A nanobody against a bacterial MarR family regulator, edit by edit

Our target is a MarR family EPS-associated transcriptional regulator from bacteria, possibly just one domain of it: MIEYKIIKEIERNGAHTQRSLAETLNVSLGRINYIMAGFIKIGAIQAKKVRDHHDKIRWRYYLTTKGIAEKMRLAQEYFALLSSEYDEVKRDLQVLENLNK

Our starting binder is a nanobody of 124 residues, numbered sequentially along the chain: QVQLVESGGGSVQAGGSLRLSCAASGSTIDDYIMAWFRQAPGKGREGVAVILETGLYRDAVKGRFTISQDNAKNTLYLQMNSLKPEDTAMYYCAATDINTMYGYVLDVSSIKYWGQGTQVTVSS

Computed backbone of the complex, before any changes:
């Protein structure tokens, strides 16, 4: 679930550009832009404008308290999806075992 | 302190385009988070676009409007394409402190400096 992976990656590295985030996660830049805009609008991620050591303006991304709560909500949703996929594969293997009896 | 002066408003038929400019003086706009707001008659002032790493837009204008800034000219821009009658409003240039956390950028209460506005009228 890409929303969870994005918020986790921002938690790990707030110095990402949206382009570097798209490259790291192998997702289109447009998809990243859309999801990041959503996180910023709900206050889950804050963007700060900072000057680097070369006096260049850079953007940093930070999870807020709402962002940590949103990450936890996304983790629960993603775990449910993974558990469902696990159960499906487990049932297919059980059917295969029964056919080979 | 920064002073903000908008220009480029006017009347246009639906489907047309306008480019708004906001000339800043007193401070460099690169020290602020810059945004455009608008106010239609009888309505509250609402956020239209903010310039972060990329432009962030109100849903009603997404894909039609583009925010940009030119630090050398100390000027903020709003390119408005495919204009609709519901885009009719007074448009305001807005600035907030560089250290203000995003979460309130499209919220009027977080804006520290306002321009006087430029009128955009879109006829059908």

The site has a helical part, including the target's Gln18, Ala37, Ile40 and Lys41, and a strand part, including its Gln46 to Arg51, Trp59 and Tyr61. The nanobody's CDR1 and CDR3 loops meet the strands around Lys49, while CDR2 reaches from Trp59 across to the helices.

Nothing here is measured in a lab: the structures and the verdict on each edit both come from computation. Every edit is made in the nanobody, and each design is compared with the parent, the best design so far.

Following L52V/Y57L/I98V, the target is predicted to be bound worse than by the parent. In the parent, Leu52 rests against the target's Ile40 and Trp59, the backbone of Tyr57 hydrogen-bonds to the target's Lys41, and Ile98 lies against its Lys49. All the replacements are smaller and may fill the interface less well, but the variant cannot be placed reliably, and no single edit can be blamed.

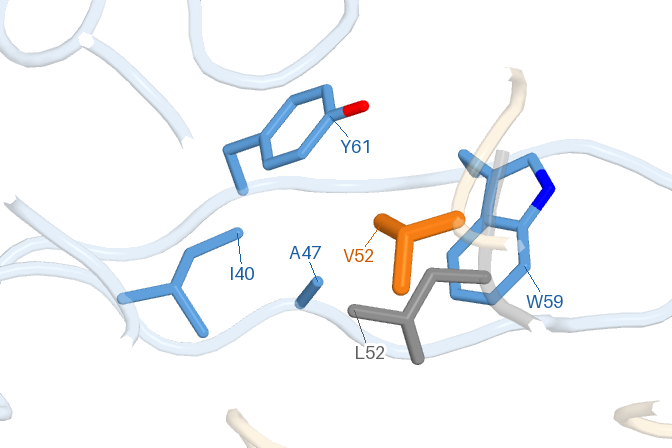
L52V near the target's Ile40, Ala47, Trp59 and Tyr61, with the old side chain gray, the new one orange and target residues blue. In every panel, a dashed line is a polar contact in that particular model; the description keeps to bonds found in a majority of the models.

If I98P is tested, it should come out far behind the parent. Its placement on the target is uncertain. Proline shortens the side chain that lay along the target's Lys49, removes a backbone NH and restricts the shape of CDR3, any of which could matter beside a target strand.

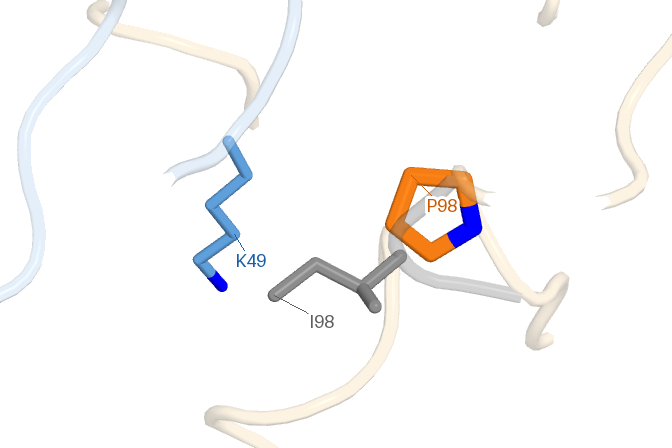
I98P laid onto the parent's pose, beside the target's Lys49.

For I29F/L52A/D59L, the predicted call is sharply reduced binding. No dependable complex emerges. In CDR1, Ile29 only grazed the target's Lys49. In CDR2, alanine gives up most of the side chain that met the target's Ile40 and Trp59, and leucine cannot reproduce Asp59's salt bridge to the target's Lys41. Either loss is a plausible contributor.

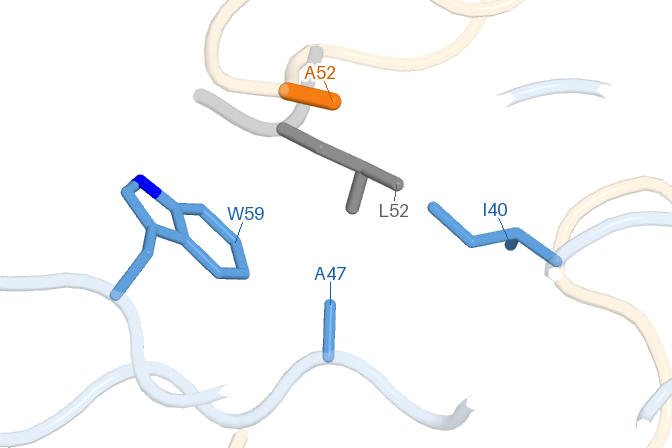
L52A laid onto the parent's pose, near the target's Ile40, Ala47 and Trp59.

Predicted binding after Y32Q deteriorates greatly. Tyr32, in CDR1, hydrogen-bonds to the target's Lys49 through its backbone, which glutamine could do too, so the contacts don't explain why the binding mode becomes uncertain. Perhaps the tyrosine helps hold the loop in shape.

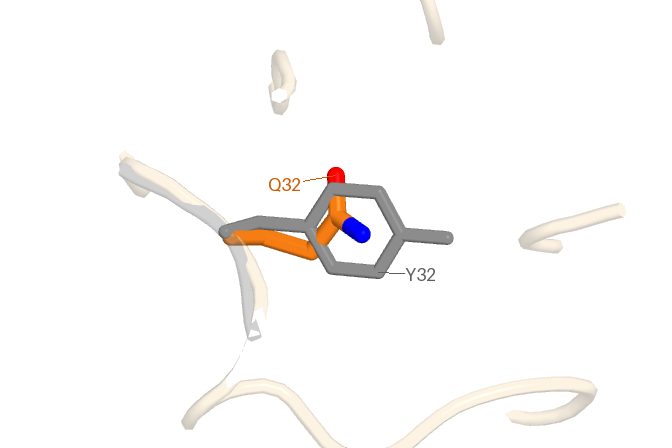
Y32Q laid onto the parent's pose, with no target residue close enough to draw.

With Y32R/L52K/T54S, the binder is likely far looser than the parent. There is no trustworthy structure to inspect. Tyr32 is replaced again, and a charged lysine takes Leu52's place against the target's hydrophobic Ile40 and Trp59. Adding positive charge near a site rich in lysines may also hurt. Thr54 only brushed the target's Gln18 and Asn33.

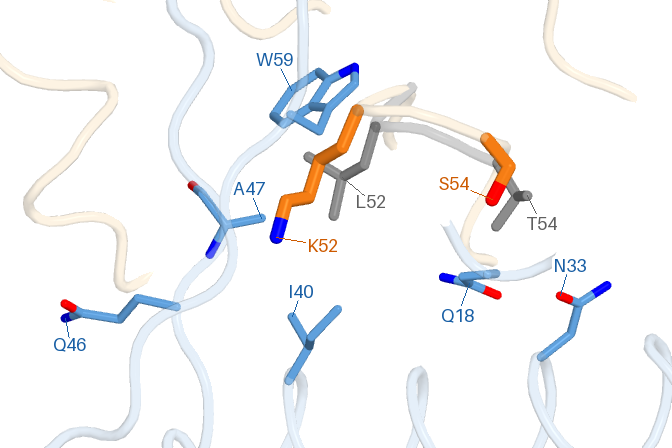
L52K/T54S laid onto the parent's pose, near the target's Gln18, Asn33, Ile40 and Trp59.

Following L52I/L56E/Y102T, we expect the target to be bound far worse than by the parent. Leu56 covered the target's Ala37, Ile40 and Lys41, a largely nonpolar helical surface that probably suits glutamate poorly despite the lysine. Isoleucine changes the branching at binder position 52, and Tyr102 had only marginal contact with the target's Gln46 and Ala47. With the pose unresolved, we cannot separate these effects.

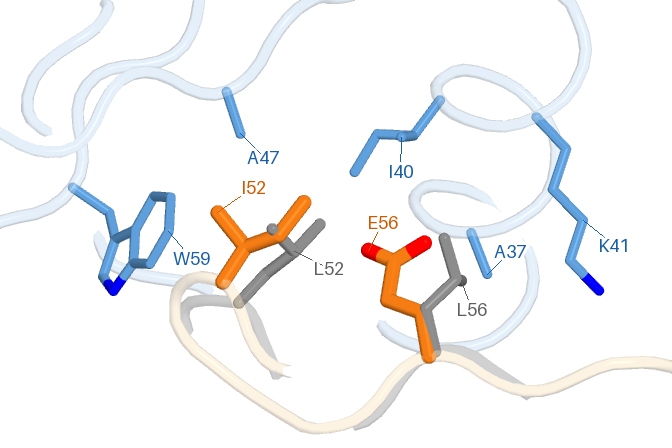
L52I/L56E laid onto the parent's pose, near the target's Ala37, Ile40, Lys41 and Trp59.

Y57I, if tested, should finish far behind the parent. The variant finds no convincing position on the target. Tyr57's bond to the target's Lys41 comes from its backbone, so the side chain may act indirectly, through the conformation of this stretch of CDR2.

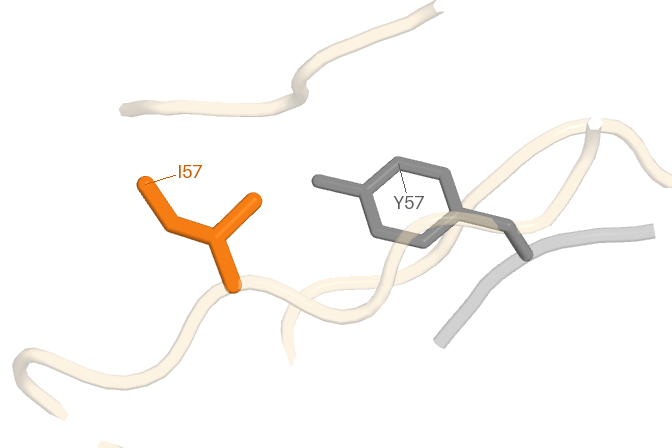
Y57I laid onto the parent's pose, with no target residue close enough to draw.

The predicted call on I98M/Y102S/Y104F is enhanced binding. Where Ile98 met only the target's Lys49, the longer, flexible Met98 lies along Lys49, Val50 and Arg51, and its backbone hydrogen-bonds with that of Lys49. Phe104 settles against the target's Lys41, whereas Tyr104 had no lasting contact; a nonpolar ring can suit the hydrocarbon stem of a lysine. Ser102 just skims the target's Gln46. The credit belongs to the set, and this design becomes the parent.

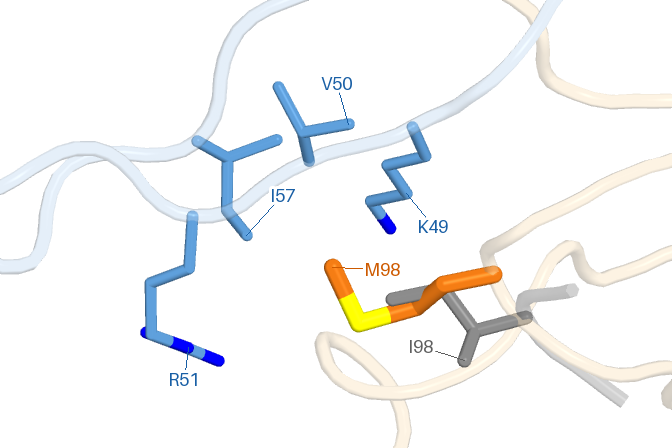
I98M beside the target's Lys49, Val50, Arg51 and Ile57.

After Y32W/I51Y/T100S, modelled binding falls steeply. The complex is too uncertain to read. Ile51 was only just in touch with the target's Trp59, and Thr100 with its Gln46, Ala47 and Lys48. Bulkier rings at binder positions 32 and 51 might distort the loops, though Tyr32's backbone bond to the target's Lys49 could in principle survive.

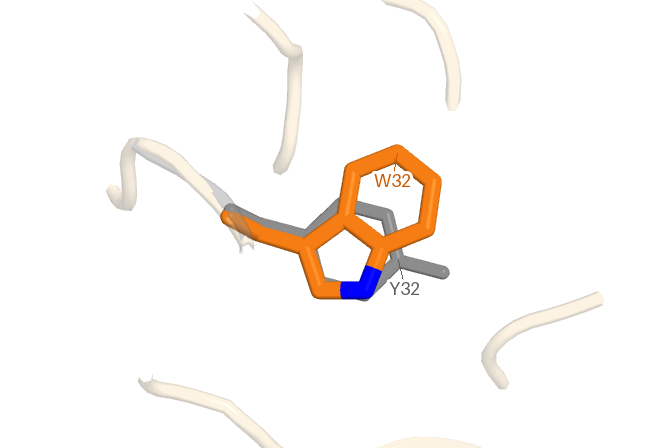
Y32W laid onto the parent's pose, with no target residue close enough to draw.

E53Q/T54D/T100I likely makes a much looser binder than the parent. Glu53, in CDR2, nestles among the target's Thr17, Gln18 and Trp59, hydrogen-bonding to the Gln18 backbone and to Tyr61. Glutamine keeps the size but loses the charge and trades an acceptor for a donor, which could spoil that arrangement. The two threonines had only light contacts, but without a reliable pose we cannot clear those edits.

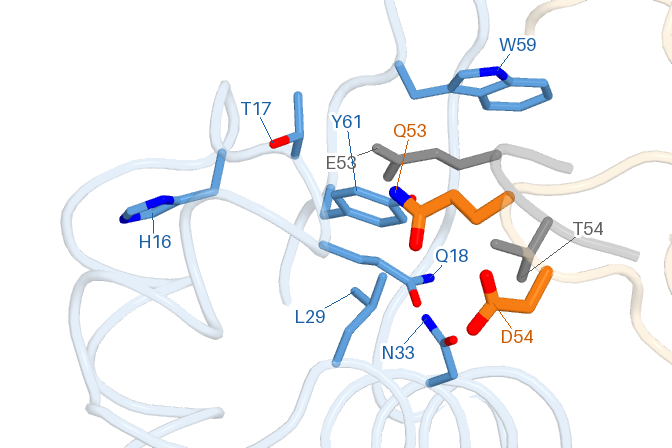
E53Q/T54D laid onto the parent's pose, near the target's Thr17, Gln18, Asn33, Trp59 and Tyr61.

Following I33T, the target should be bound worse than by the parent. Ile33, in CDR1, sits against the target's Lys49 and Trp59, while the smaller, polar threonine hardly reaches Lys49. CDR3 rearranges: Asn99 and Met101 gain backbone bonds to the target's Lys49 and Ala47, and Ser102 leans on its Gln46. Met98, however, loses its hold on the target's Lys49, and Leu56 its contact with Lys41. The new bonds apparently do not pay for what is lost.

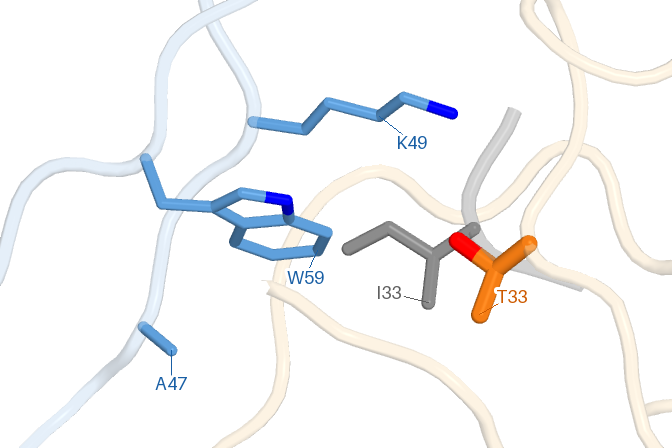
I33T near the target's Ala47, Lys49 and Trp59.

If Y57T is tested, it should trail the parent by a wide margin. Thr57 keeps no stable contact with the target, so the backbone bond to Lys41 is gone, and over in CDR1, Asp30 comes away from the target's Ile57. This suggests a shift that reaches beyond the edited residue.

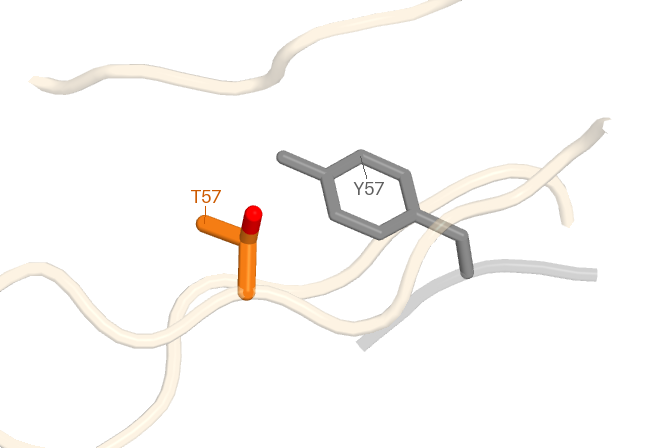
Y57T with the parent laid onto the new pose, and no target residue close enough to draw.

For T96A, the prediction is stronger binding. Neither threonine nor alanine, at the base of CDR3, has a persistent contact with the target. Further along the loop, though, Met101 now reaches the target's Tyr62, and Ser102 forms a backbone-to-backbone bond with its Ala47, while Met98 gives up its backbone bond to the target's Lys49. The smaller residue presumably lets the loop settle differently along the strand. We carry Ala96 forward in the parent.

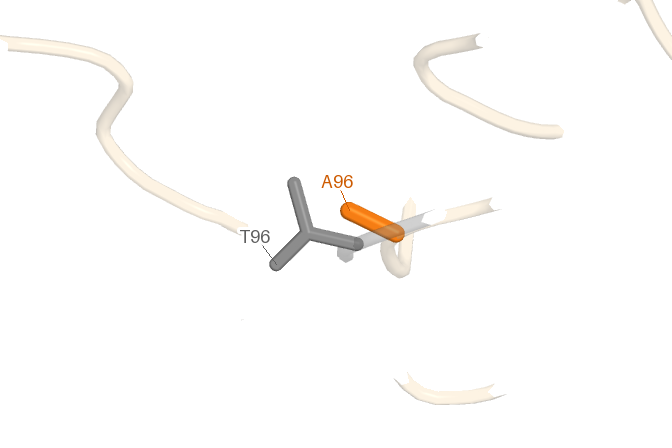
T96A, with no target residue close enough to draw.

Predicted binding after I33T, now made on this parent, deteriorates greatly. Isoleucine's close fit against the target's Lys49 and Trp59 dwindles to a glancing touch, and no new contacts appear elsewhere. On both parents, then, this spot seems to call for more hydrophobic bulk than threonine offers.

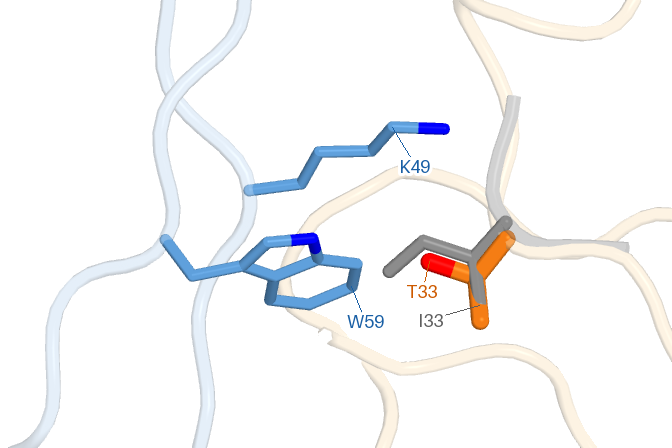
I33T beside the target's Lys49 and Trp59.

With I33T/M98I/N99D, the binder is likely far looser than the parent. Its position on the target is poorly defined. Besides losing Ile33, it gives up the methionine lying on the target's Lys49 and Val50, and adds a charge where Asn99 grazed the target's Lys48. I33T alone is already very costly, so we learn little about the other edits.

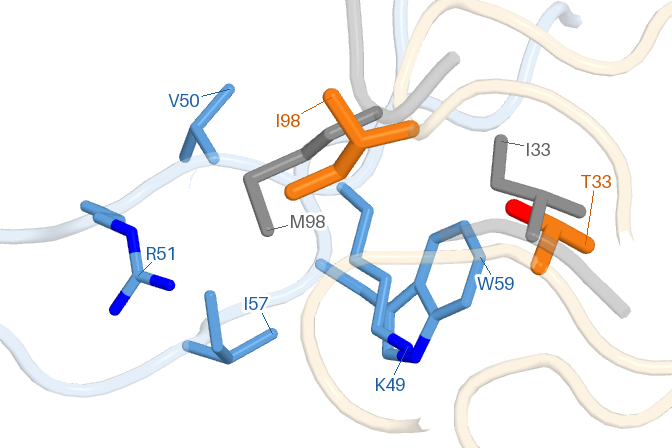
M98I/I33T near the target's Lys49, Val50, Arg51, Ile57 and Trp59.

Following G55P/Y57T/V105P, the target is predicted to be bound better than by the parent. Tyr57 had slipped to a faint contact with the target's Lys41, and Thr57 restores the backbone hydrogen bond. Asn99 also gains a backbone-to-backbone bond with the target's Lys49. Neither proline holds a contact, although Val105 had brushed the target's Lys41, so they may work by stiffening CDR2 and CDR3. Y57T alone was very costly on an earlier parent, so its effect appears to depend on the prolines, on Ala96, or on both. This design is the new parent.

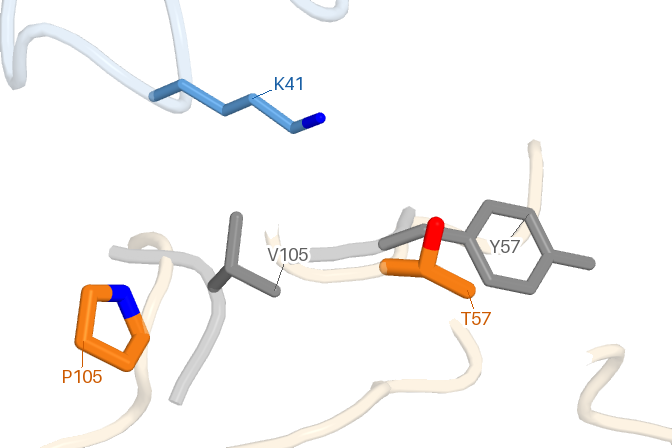
Y57T/V105P near the target's Lys41.

M98I/M101E/F104Y, if tested, should land far behind the parent. Met98 lay across the target's Lys49, Val50 and Ile57, whereas Ile98 makes only a backbone bond with Lys49. Met101 spanned the target's Gln46, Lys48 and Tyr62, and glutamate keeps just Gln46. Tyr104 touches the target's Ile40 as well as Lys41, but Asn99 and Ser102 both lose their backbone bonds to the strand. The loss of methionine packing is a likely cause, though the edits are not separated.

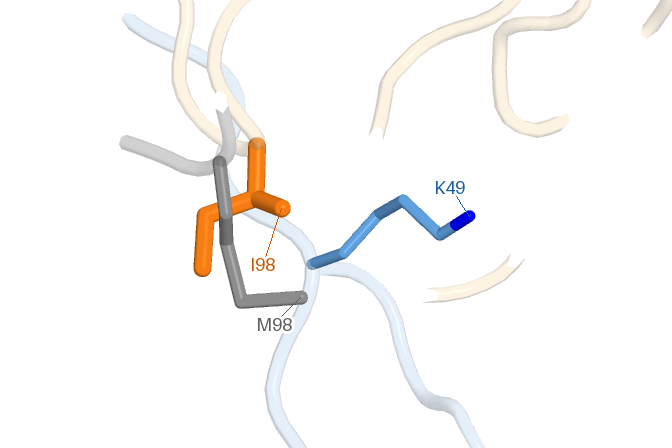
M98I beside the target's Lys49, with the parent laid onto the new pose.

The predicted call on D59L is reduced binding. The binder's Asp59 forms a salt bridge with the target's Lys41, while the uncharged leucine makes no lasting contact. Thr54 picks up a hydrogen bond to the target's Asn33, which seems too little to replace the charge pair.

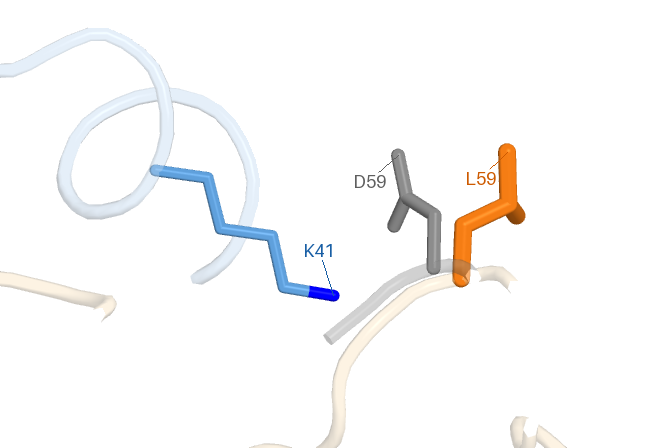
D59L beside the target's Lys41.

The best design overall therefore carries G55P/Y57T/T96A/I98M/Y102S/Y104F/V105P. It is predicted to bind far better than the start, with a confidently modelled interface, and its sequence is: QVQLVESGGGSVQAGGSLRLSCAASGSTIDDYIMAWFRQAPGKGREGVAVILETPLTRDAVKGRFTISQDNAKNTLYLQMNSLKPEDTAMYYCAAADMNTMSGFPLDVSSIKYWGQGTQVTVSS

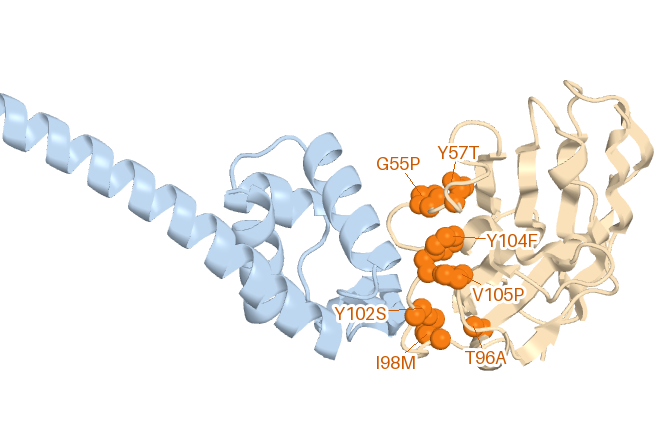
The whole final complex, with the target pale blue, the binder pale orange and the side chains that differ from the start as orange spheres.

So what does this target want? The predictions favor hydrophobic side chains over its Ala37, Ile40 and Trp59, supplied by the binder's Ile33, Leu52 and Leu56, with the evidence clearest for Ile33. Around these they favor acidic residues: Asp30 and Asp31 paired with the target's Lys49 and Arg51, Asp59 with its Lys41, and Glu53 hydrogen-bonded to its Gln18 and Tyr61. Of these, only Asp59 is examined by a single edit.

Along the target's strand from Gln46 to Val50, they favor a CDR3 that pairs backbone with backbone, through Asn99 and Ser102, and lays down long, flexible nonpolar side chains, Met98 and Met101. Phe104 rests on the target's Lys41, and a small residue at binder position 96 appears to help the loop sit well.

The predictions argue against a smaller polar residue at binder position 33, proline at 98 and loss of the charge at 59. They also discourage replacing Tyr32 or Leu52, although Leu52 is only ever changed in company. Binder position 57 depends on context: threonine is favored only together with Pro55, Ala96 and Pro105, so keep that combination intact.